# Fitting an antibody to a charged loop

A loop rich in charged side chains is an awkward thing to bind. Water already suits those charges, so a binder that covers them must supply polar partners of its own while fitting the nonpolar surface in between. The site here is such a loop, with its neighbors, on a helix-turn-helix domain-containing protein from Cyanobacteriota.

Target sequence: MEPNEFCRRWVDMPPDERGYYKACVKALAQATGLSERTVEGWGKDFTKRPEYVLNILRKEDIINQIRQLVLPPDAIKE

Starting antibody Fv: VH: EVQLVESGGGLIQPGGSLRLSCAASGLTVSDYAMSWVRQAPGKGLEWVSVLYRRRPTQYAGSVKGRFTISRDNSKNTLYLQMNSLRAEDTAVYYCAREAVTYDNGVWGQGTTVTVSS VL: DIQMTQSPSSLSASVGDRVTITCRASQSVGYYLNWYQQKPGKAPKLLIYAADDLASGVPSRFSGSGSGTDFTLTISSLQPEDFATYYCQQTYDASTSTFGPGTKVDIK

Folding the sequences together gives this model.
């Protein structure tokens, strides 16, 4: 799973608002166990990531889906 | 066609109040983060405020406590209420949809506020 | 607040010249940096978003580069219509946005 797809699914923020990139960096660092500085090195779309990151994020995506089955997601309101 | 049209600028004395309006067409103001940006005569651009969809409203330190950004969804209009105006608030005020990660930014033509005794 | 600086503050160049303008942020803004063109009496026009993405309808002679703290706007071959002031803007921080002080480009 590519990092930008992971962020689109699990970062609870509109991607067109300020702070989305920072939230993505934080979420990816947390999911991979890597530093935020390392994640920032993957470029603006995170496409320059190491290949092994794809498998980690796929597994984290599955874990997050399981979490949703246990806890109902909150509605996002403006 | 997406369009933002500012109005409500004018000449006001220091300490006065003024409300700017930004009428939108071709976009729904409640769907996007909306900003005010100002430019004093002969000076650069200064961000003033942003109204987010779901996040806390933010203000530049120079206007916090005096200015209030808001919207009226039924009129598809963004507002800037300016209180306790000072000479340094003299500027052209632009309404804008922010471009952050997409080529979707839109700016109005601006409205002029002059604060002078 | 994230401070933005621009260099040079002004420049004069001839039609056909390659023009380079720099923008520096006081702390990392990732790729969240816009470039605007503004002509006298007009609203700013978006040229570049996300550091290096060209806005729709903007000529290909404009390009952006950089990430983190150091950013560059390049005009590969200056045209008469490029006489303007150019601003960078960081859009990284959710609390505040800041613009650079501007770079005025004059034709020799």
């Amino acid at each position: 799973m590519e990092p930008n797809e992971f962020c689109r699914r699990w970062v609870d923020m509109p991607p067109d608002e300020r702070g989305y990139y920072k939230a993505c960096v934080k979420a990816l660092a947390q999911a991979t166990g890597l530093s935020e500085r390392t994640v920032e090195g993957w470029g603006k779309d995170f496409t320059k990531r190491p290949e092994y990151v794809l498998n980690i994020l796929r597994k984290e995506d599955i874990i997050n889906q399981i979490r949703q089955l246990v806890l109902p997601p909150d509605a996002i309101k403006e | 066609e997406v369009q933002l049209v500012e109005s409500g600028g004018g000449l006001i004395q220091p300490g006065g109040s003024l409300r700017l309006s930004c009428a939108a067409s071709g976009l729904t103001v409640s769907d996007y983060a909306m900003s005010w940006v100002r430019q004093a005569p002969g000076k650069g651009l200064e961000w003033v405020s942003v109204l987010y969809r779901r996040r806390p409203t933010q203000y530049a330190g120079s206007v916090k406590g005096r200015f209030t950004i808001s919207r009226d969804n039924s009129k598809n209009t963004l507002y800037l209420q300016m209180n306790s105006l000072r000479a340094e608030d003299t500027a052209v005020y632009y309404c804008a949809r922010e471009a952050v990660t997409y080529d979707n930014g839109v700016w109005g033509q601006g409205t002029t506020v002059t604060v002078s005794s | 607040d994230i401070q933005m600086t621009q260099s040079p503050s002004s420049l004069s160049a001839s039609v056909g010249d390659r023009v380079t303008i720099t923008c520096r942020a006081s702390q990392s803004v990732g790729y969240y940096l816009n470039w605007y063109q503004q002509k006298p009496g007009k609203a700013p026009k978006l040229l570049i978003y996300a550091a290096d993405d060209l806005a729709s309808g903007v000529p290909s002679r404009f390009s952006g580069s950089g990430s983190g703290t150091d950013f560059t706007l390049t005009i590969s071959s200056l045209q008469p219509e490029d006489f303007a002031t150019y601003y960078c803007q960081q859009t990284y921080d959710a609390s505040t946005s800041t613009f650079g002080p501007g770079t005025k480009v004059d034709i020799k």

All structures and binding effects here are computed by a model, not measured. Residues are numbered sequentially along each chain, without an antibody numbering scheme. Each mutant is built on and compared with the template, the best design so far.

## The central loop and its flanks

The first mutant pairs light-chain Tyr31Ser with Asp93Gln, and computed binding goes down. In the template, Tyr31 lies against target Gly43 and Lys44, while the Asp93 backbone hydrogen-bonds to target Arg18. The model cannot place the mutant reliably. Losing the ring may hurt, but the two mutations cannot be separated.

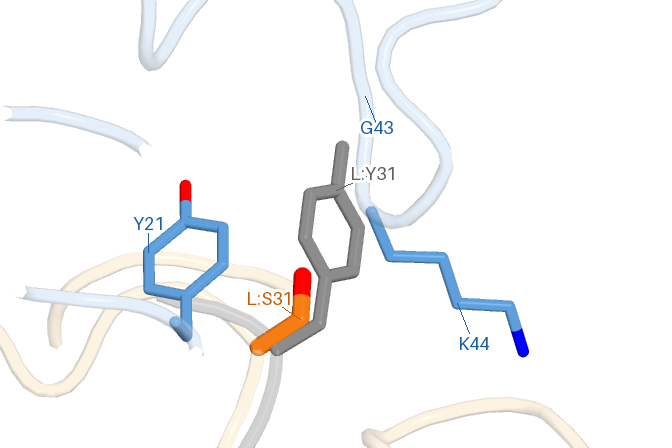
Light-chain Tyr31Ser overlaid on the template's pose, with the old side chain gray, the new one orange, and target Tyr21, Gly43 and Lys44 blue. Here and below, any dashes link polar atoms that lie close in one sampled model; the text follows the consensus of the predictions, so the two can differ.

Heavy-chain Val100Lys has a negative predicted effect. Valine rests against target Asp16, Glu17 and Arg18. The acids might seem to invite a lysine, but no dependable complex emerges, perhaps because a long, positive side chain fits poorly beside the arginine.

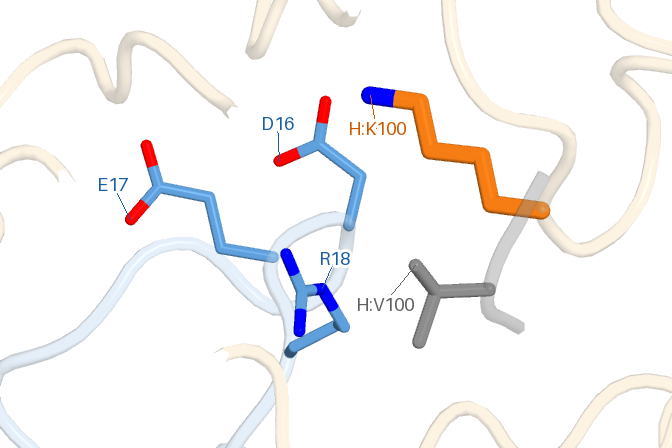
Heavy-chain Val100Lys overlaid on the template's pose, with target Asp16, Glu17 and Arg18.

With light-chain Ser97Pro, the antibody is less likely to bind, by the model. Serine touches target Arg18, whereas the proline's placement is uncertain. Proline restricts the backbone and could distort this binding loop.

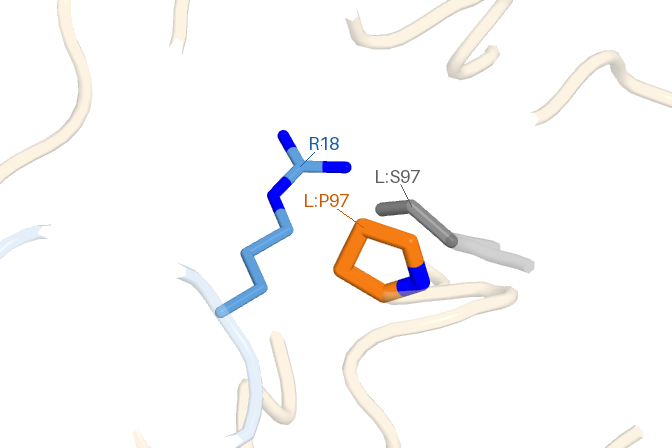
Light-chain Ser97Pro beside target Arg18.

Heavy-chain Ser30Tyr and Tyr52Gln together are computed to be unfavorable. Ser30 has no steady contact, but Tyr52 covers target Glu17 and Arg18. Removing that ring is the likelier cause, though a double mutant with no reliable structure cannot establish it.

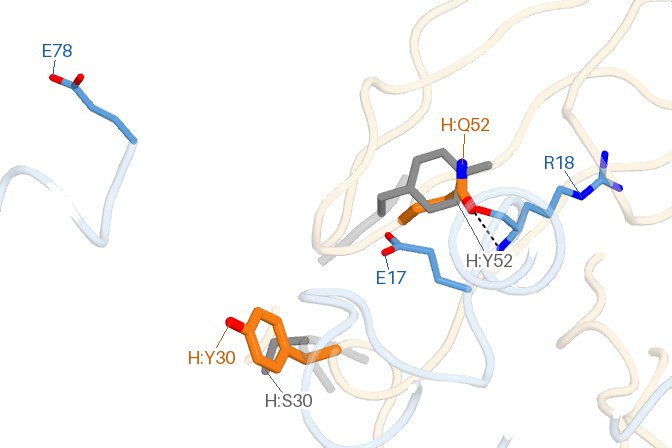
Heavy-chain Tyr52Gln and Ser30Tyr, with target Glu17, Arg18 and Glu78.

Combining heavy-chain Arg54Phe with light-chain Tyr31Ile lowers computed binding. Arg54 only grazes target Met13, Pro14, Glu17 and Lys77, while Tyr31 supplies the packing at target Gly43 and Lys44. The mutant's contacts are unresolved, and either change could be responsible.

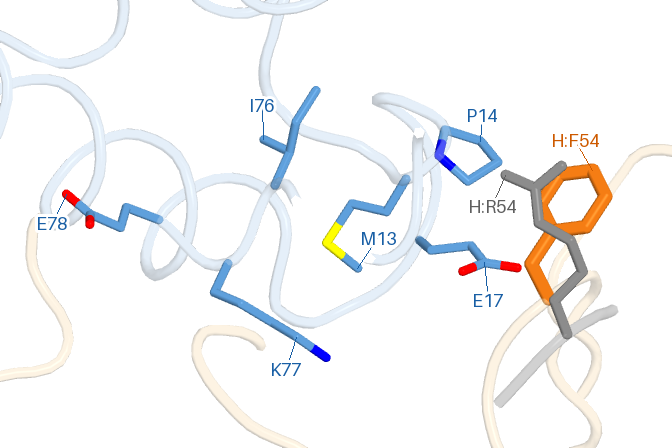
Heavy-chain Arg54Phe near target Met13, Pro14, Glu17 and Lys77.

The heavy-chain Glu98Met mutant is expected to be a weaker binder. Glutamate forms a salt bridge with target Arg18, which neutral methionine cannot do. The model settles on no clear arrangement, plausibly because the enclosed arginine needs its countercharge.

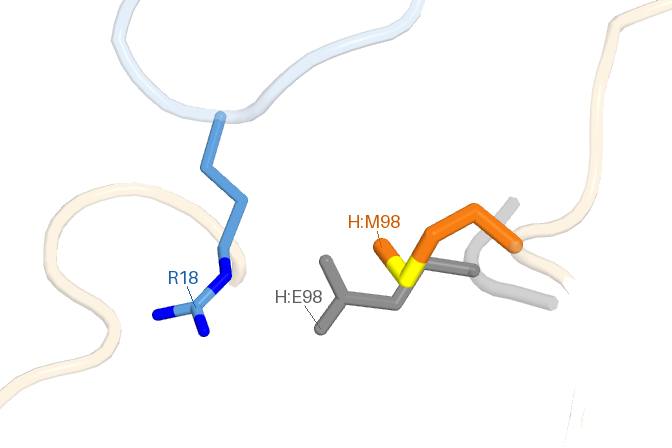
Heavy-chain Glu98Met overlaid on the template's pose, with target Arg18.

For light-chain Tyr31Asp, the predicted effect is negative. Aspartate could in principle pair with target Lys44, but no trustworthy structure supports this. The tyrosine's broad contact with target Gly43 and Lys44 seems worth more than an added charge.

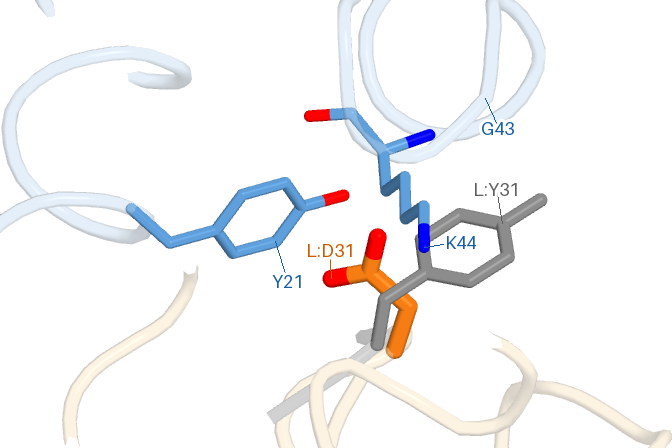
Light-chain Tyr31Asp overlaid on the template's pose, with target Tyr21, Gly43 and Lys44.

## Around target Glu17 and Arg18

Light-chain Thr91Leu makes computed binding go up. Both residues touch target Arg18, and the larger, nonpolar leucine may fit it more closely. Heavy-chain Arg55 gains a salt bridge to target Glu17, although Arg18 loses packing with heavy-chain Glu98 and hydrogen bonds to the backbones of light-chain Asp93 and Thr96. This mutant becomes the template.

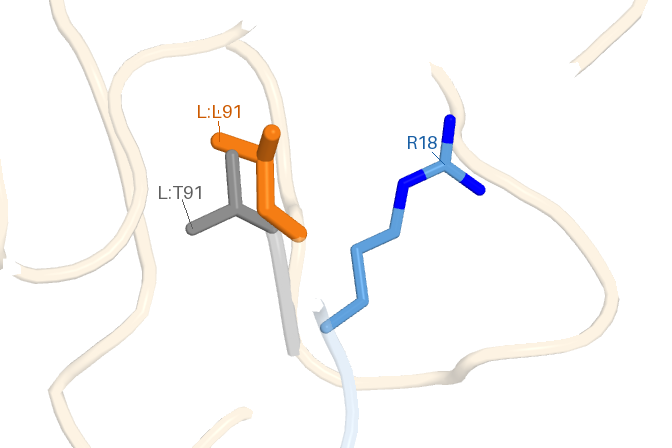
Light-chain Thr91Leu beside target Arg18.

Heavy-chain Arg53Thr leaves computed binding about the same. Threonine keeps the backbone hydrogen bond to target Glu17 and adds one from its side chain, while light-chain Thr96 and Ser97 pick up contacts with target Arg18. However, packing on target Pro14 disappears, as does the salt bridge from heavy-chain Arg55. The changes appear to cancel, and the template stays.

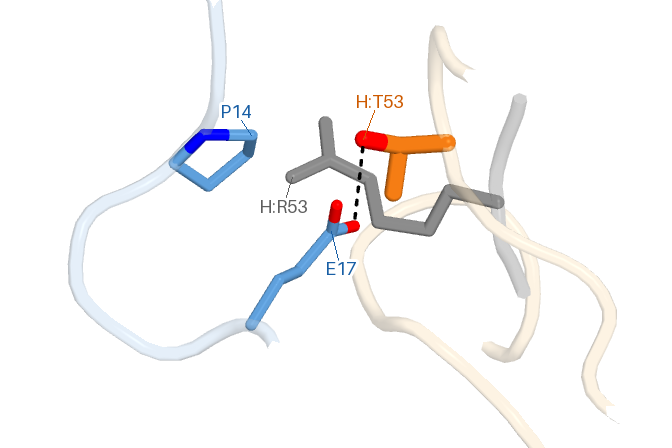
Heavy-chain Arg53Thr with target Pro14 and Glu17.

When heavy-chain Arg53Thr comes with light-chain Ala94Ser, the predicted effect is positive. Threonine bonds to target Glu17 as before, and serine brushes target Gly19 as well as the Arg18 that alanine grazes. Heavy-chain Arg54 now covers target Pro14, and the backbones of light-chain Asp93 and Thr96 regain their bonds to Arg18. Since Arg53Thr alone is neutral, serine seems to tip the balance, perhaps indirectly. Both mutations are carried forward.

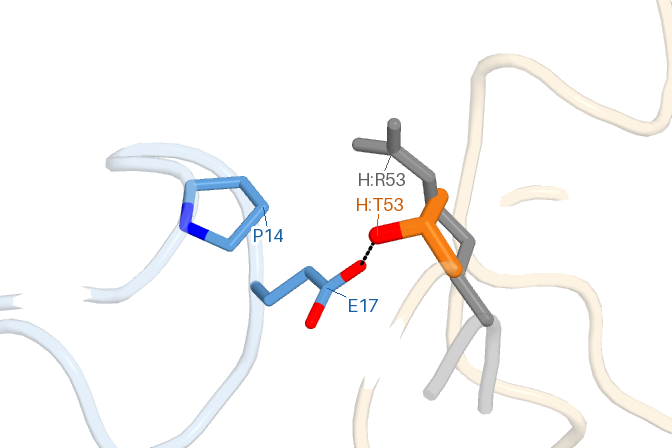
Heavy-chain Arg53Thr in the double mutant, with target Pro14 and Glu17.

Heavy-chain Tyr52Leu plus Asn104Ala is computed to be unfavorable. Leucine preserves the packing on target Glu17, while alanine gives up a faint contact with target Asp16. Despite some new packing nearby, heavy-chain Thr101 loses its hydrogen bond to the backbone of target Pro15, and light-chain Leu91 and Asp93 lose contacts with target Arg18. Either mutation might cause this loosening.

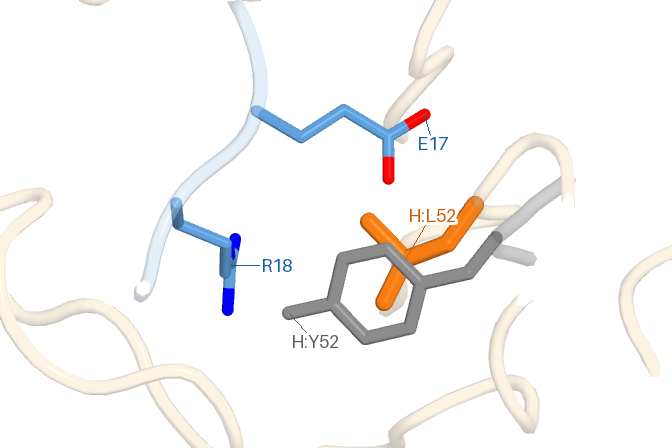
Heavy-chain Tyr52Leu with target Glu17 and Arg18.

## The edges of the site

Computed binding goes down with heavy-chain Tyr102Glu. Tyrosine leans on target Asp16, whereas glutamate finds no steady partner, and neighboring Thr101 loses its bond to target Pro15. Repulsion between the two acids is a reasonable explanation.

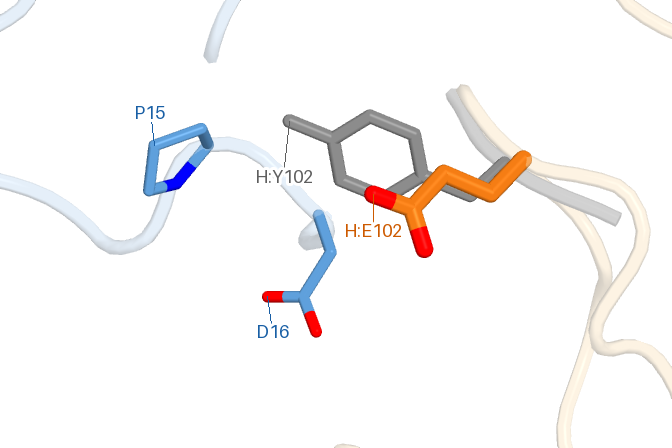
Heavy-chain Tyr102Glu with target Pro15 and Asp16.

The light-chain Tyr31Phe mutant is expected to be a much weaker binder. In the current template, tyrosine touches target Tyr21, Gly43 and Lys44 and hydrogen-bonds to the backbone of target Glu40. Phenylalanine, lacking only the hydroxyl, loses that bond and the Gly43 contact. The backbone bond between light-chain Tyr92 and target Gly19 goes too, suggesting that the hydroxyl helps position this whole side of the interface.

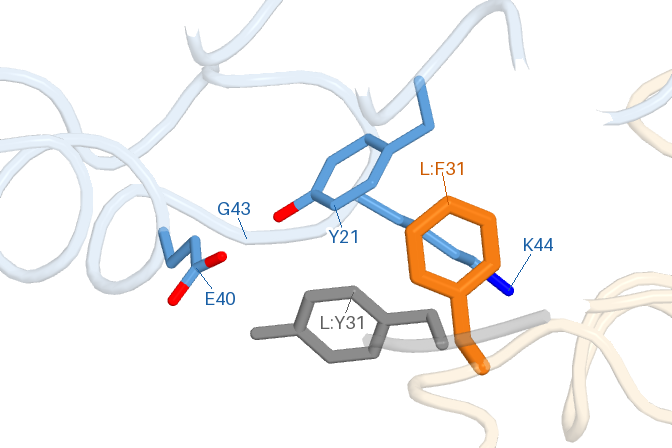
Light-chain Tyr31Phe with target Tyr21, Glu40, Gly43 and Lys44.

## Where the heavy and light chains meet

Light-chain Asp93Phe with Ser97Asn has a strongly negative predicted effect. Both original residues contact target Arg18, the aspartate through its backbone. The model finds no convincing way to seat the mutant, so crowding by the larger side chains is only a guess.

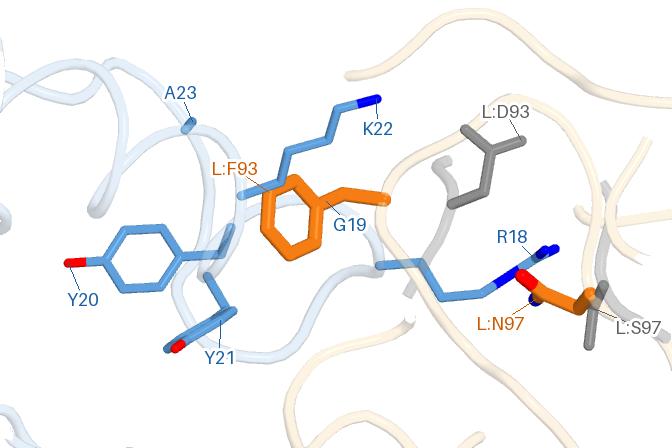
Light-chain Asp93Phe and Ser97Asn overlaid on the template's pose, with target Arg18 through Ala23.

Heavy-chain Tyr52Gln and light-chain Ser97Asp make the antibody far less likely to bind, by the model. The template residues touch target Glu17 and Arg18, respectively, and the mutant's geometry is uncertain. Both positions have also been changed in earlier unfavorable mutants, so either may contribute.

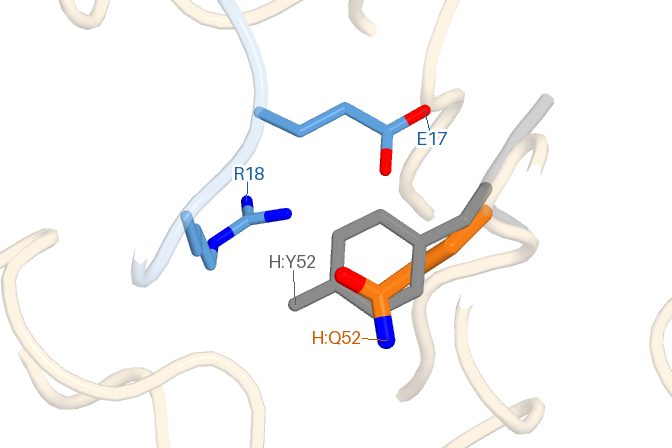
Heavy-chain Tyr52Gln with target Glu17 and Arg18.

Pairing heavy-chain Tyr52Phe with light-chain Tyr32Val is computed to be favorable. Phenylalanine reaches target Arg18 as well as Glu17, where the template's tyrosine touches only Glu17, and valine maintains the contact with target Tyr21. Heavy-chain Arg54 shifts from target Pro14 to Asp12. Light-chain Ser94 gains a hydrogen bond to the Arg18 backbone, while light-chain Asp93 and Ser97 let go of that residue. The ring at heavy-chain position 52 appears not to need its hydroxyl, though neither mutation can be credited alone. Both enter the template.

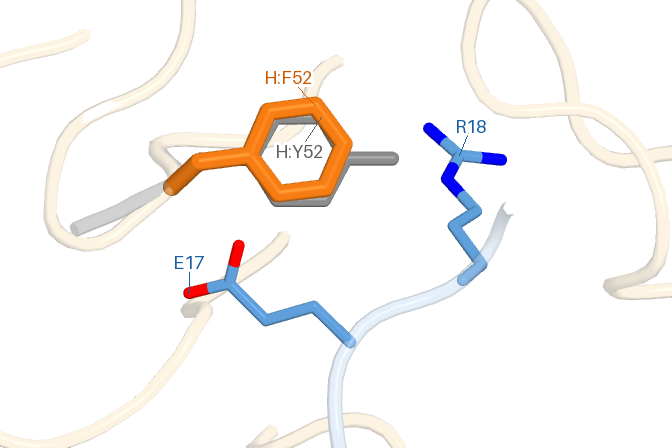
Heavy-chain Tyr52Phe with target Glu17 and Arg18.

## The helix at target Tyr21 and Lys22

With heavy-chain Ala33Asn and light-chain Asp93Glu, computed binding falls. Asparagine, like alanine, touches target Glu17, and glutamate keeps the salt bridge that Asp93 now makes with target Lys22. But heavy-chain Thr53 loses its hydrogen bonds to Glu17, and heavy-chain Arg54 no longer rests on target Asp12. The bulkier asparagine may disturb the fit around Glu17, although it is not tested alone.

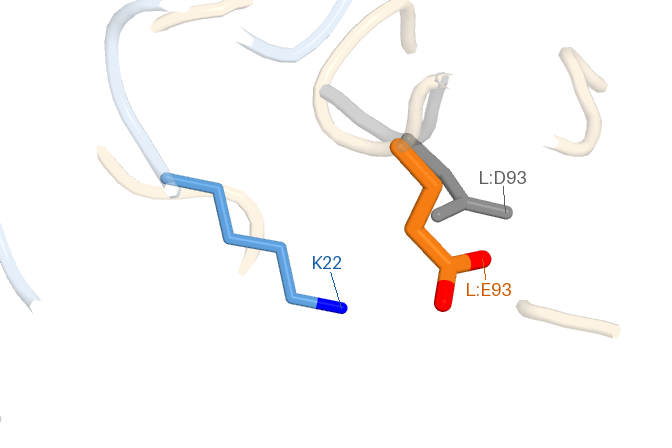
Light-chain Asp93Glu beside target Lys22.

The predicted effect of light-chain Tyr92Asp is negative. Aspartate gains a salt bridge to target Lys22 but gives up the tyrosine's packing on target Tyr21 and its backbone bond to target Gly19. Light-chain Ser94 also loses its bond to target Arg18. The new charge pair apparently cannot make up for the ring and the bonds around it.

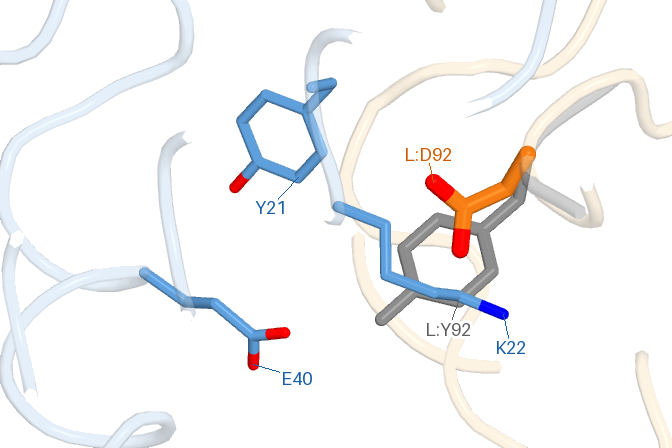
Light-chain Tyr92Asp with target Tyr21, Lys22 and Glu40.

## The interface as a whole

The best design carries heavy-chain Tyr52Phe and Arg53Thr with light-chain Tyr32Val, Thr91Leu and Ala94Ser. It is expected to be a much stronger binder than the starting antibody, and the model is confident about its interface.

Final sequence: VH: EVQLVESGGGLIQPGGSLRLSCAASGLTVSDYAMSWVRQAPGKGLEWVSVLFTRRPTQYAGSVKGRFTISRDNSKNTLYLQMNSLRAEDTAVYYCAREAVTYDNGVWGQGTTVTVSS VL: DIQMTQSPSSLSASVGDRVTITCRASQSVGYVLNWYQQKPGKAPKLLIYAADDLASGVPSRFSGSGSGTDFTLTISSLQPEDFATYYCQQLYDSSTSTFGPGTKVDIK

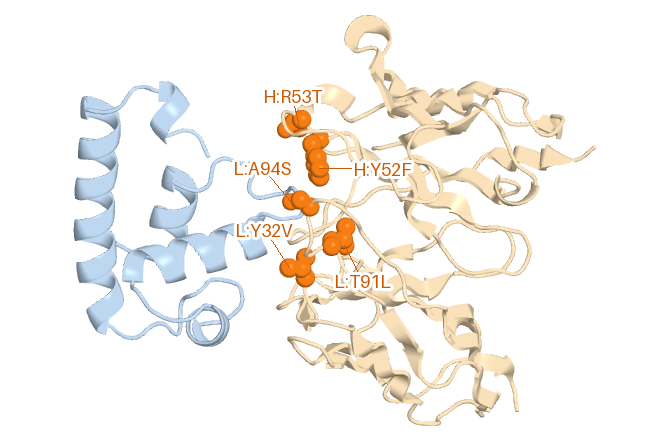
The final complex, with the target pale blue, the antibody pale orange and the mutated side chains as orange spheres.

The predictions favor a binder built around target Glu17 and Arg18. For Arg18, that means an acid at heavy-chain 98, nonpolar walls from heavy-chain Trp47, Phe52 and Val100 and light-chain Leu91, and hydrogen bonds from light-chain Ser94 and the Thr96 backbone. Glu17 is met by hydrogen bonds from heavy-chain Thr53 and a positive charge from Arg55, with little Ala33 alongside.

Around that center, the model prefers tyrosine at heavy-chain 102 and light-chain 92, and especially at light-chain 31, where the hydroxyl appears to matter greatly. Light-chain Asp52 and Asp53 pair with target Lys44, and light-chain Asp93 with target Lys22.

The predictions argue against removing the acid that faces Arg18, putting proline at light-chain 97 and, less certainly, dropping the ring at heavy-chain 52. They also disfavor trading a packing residue for a charged one just because an opposite charge lies nearby.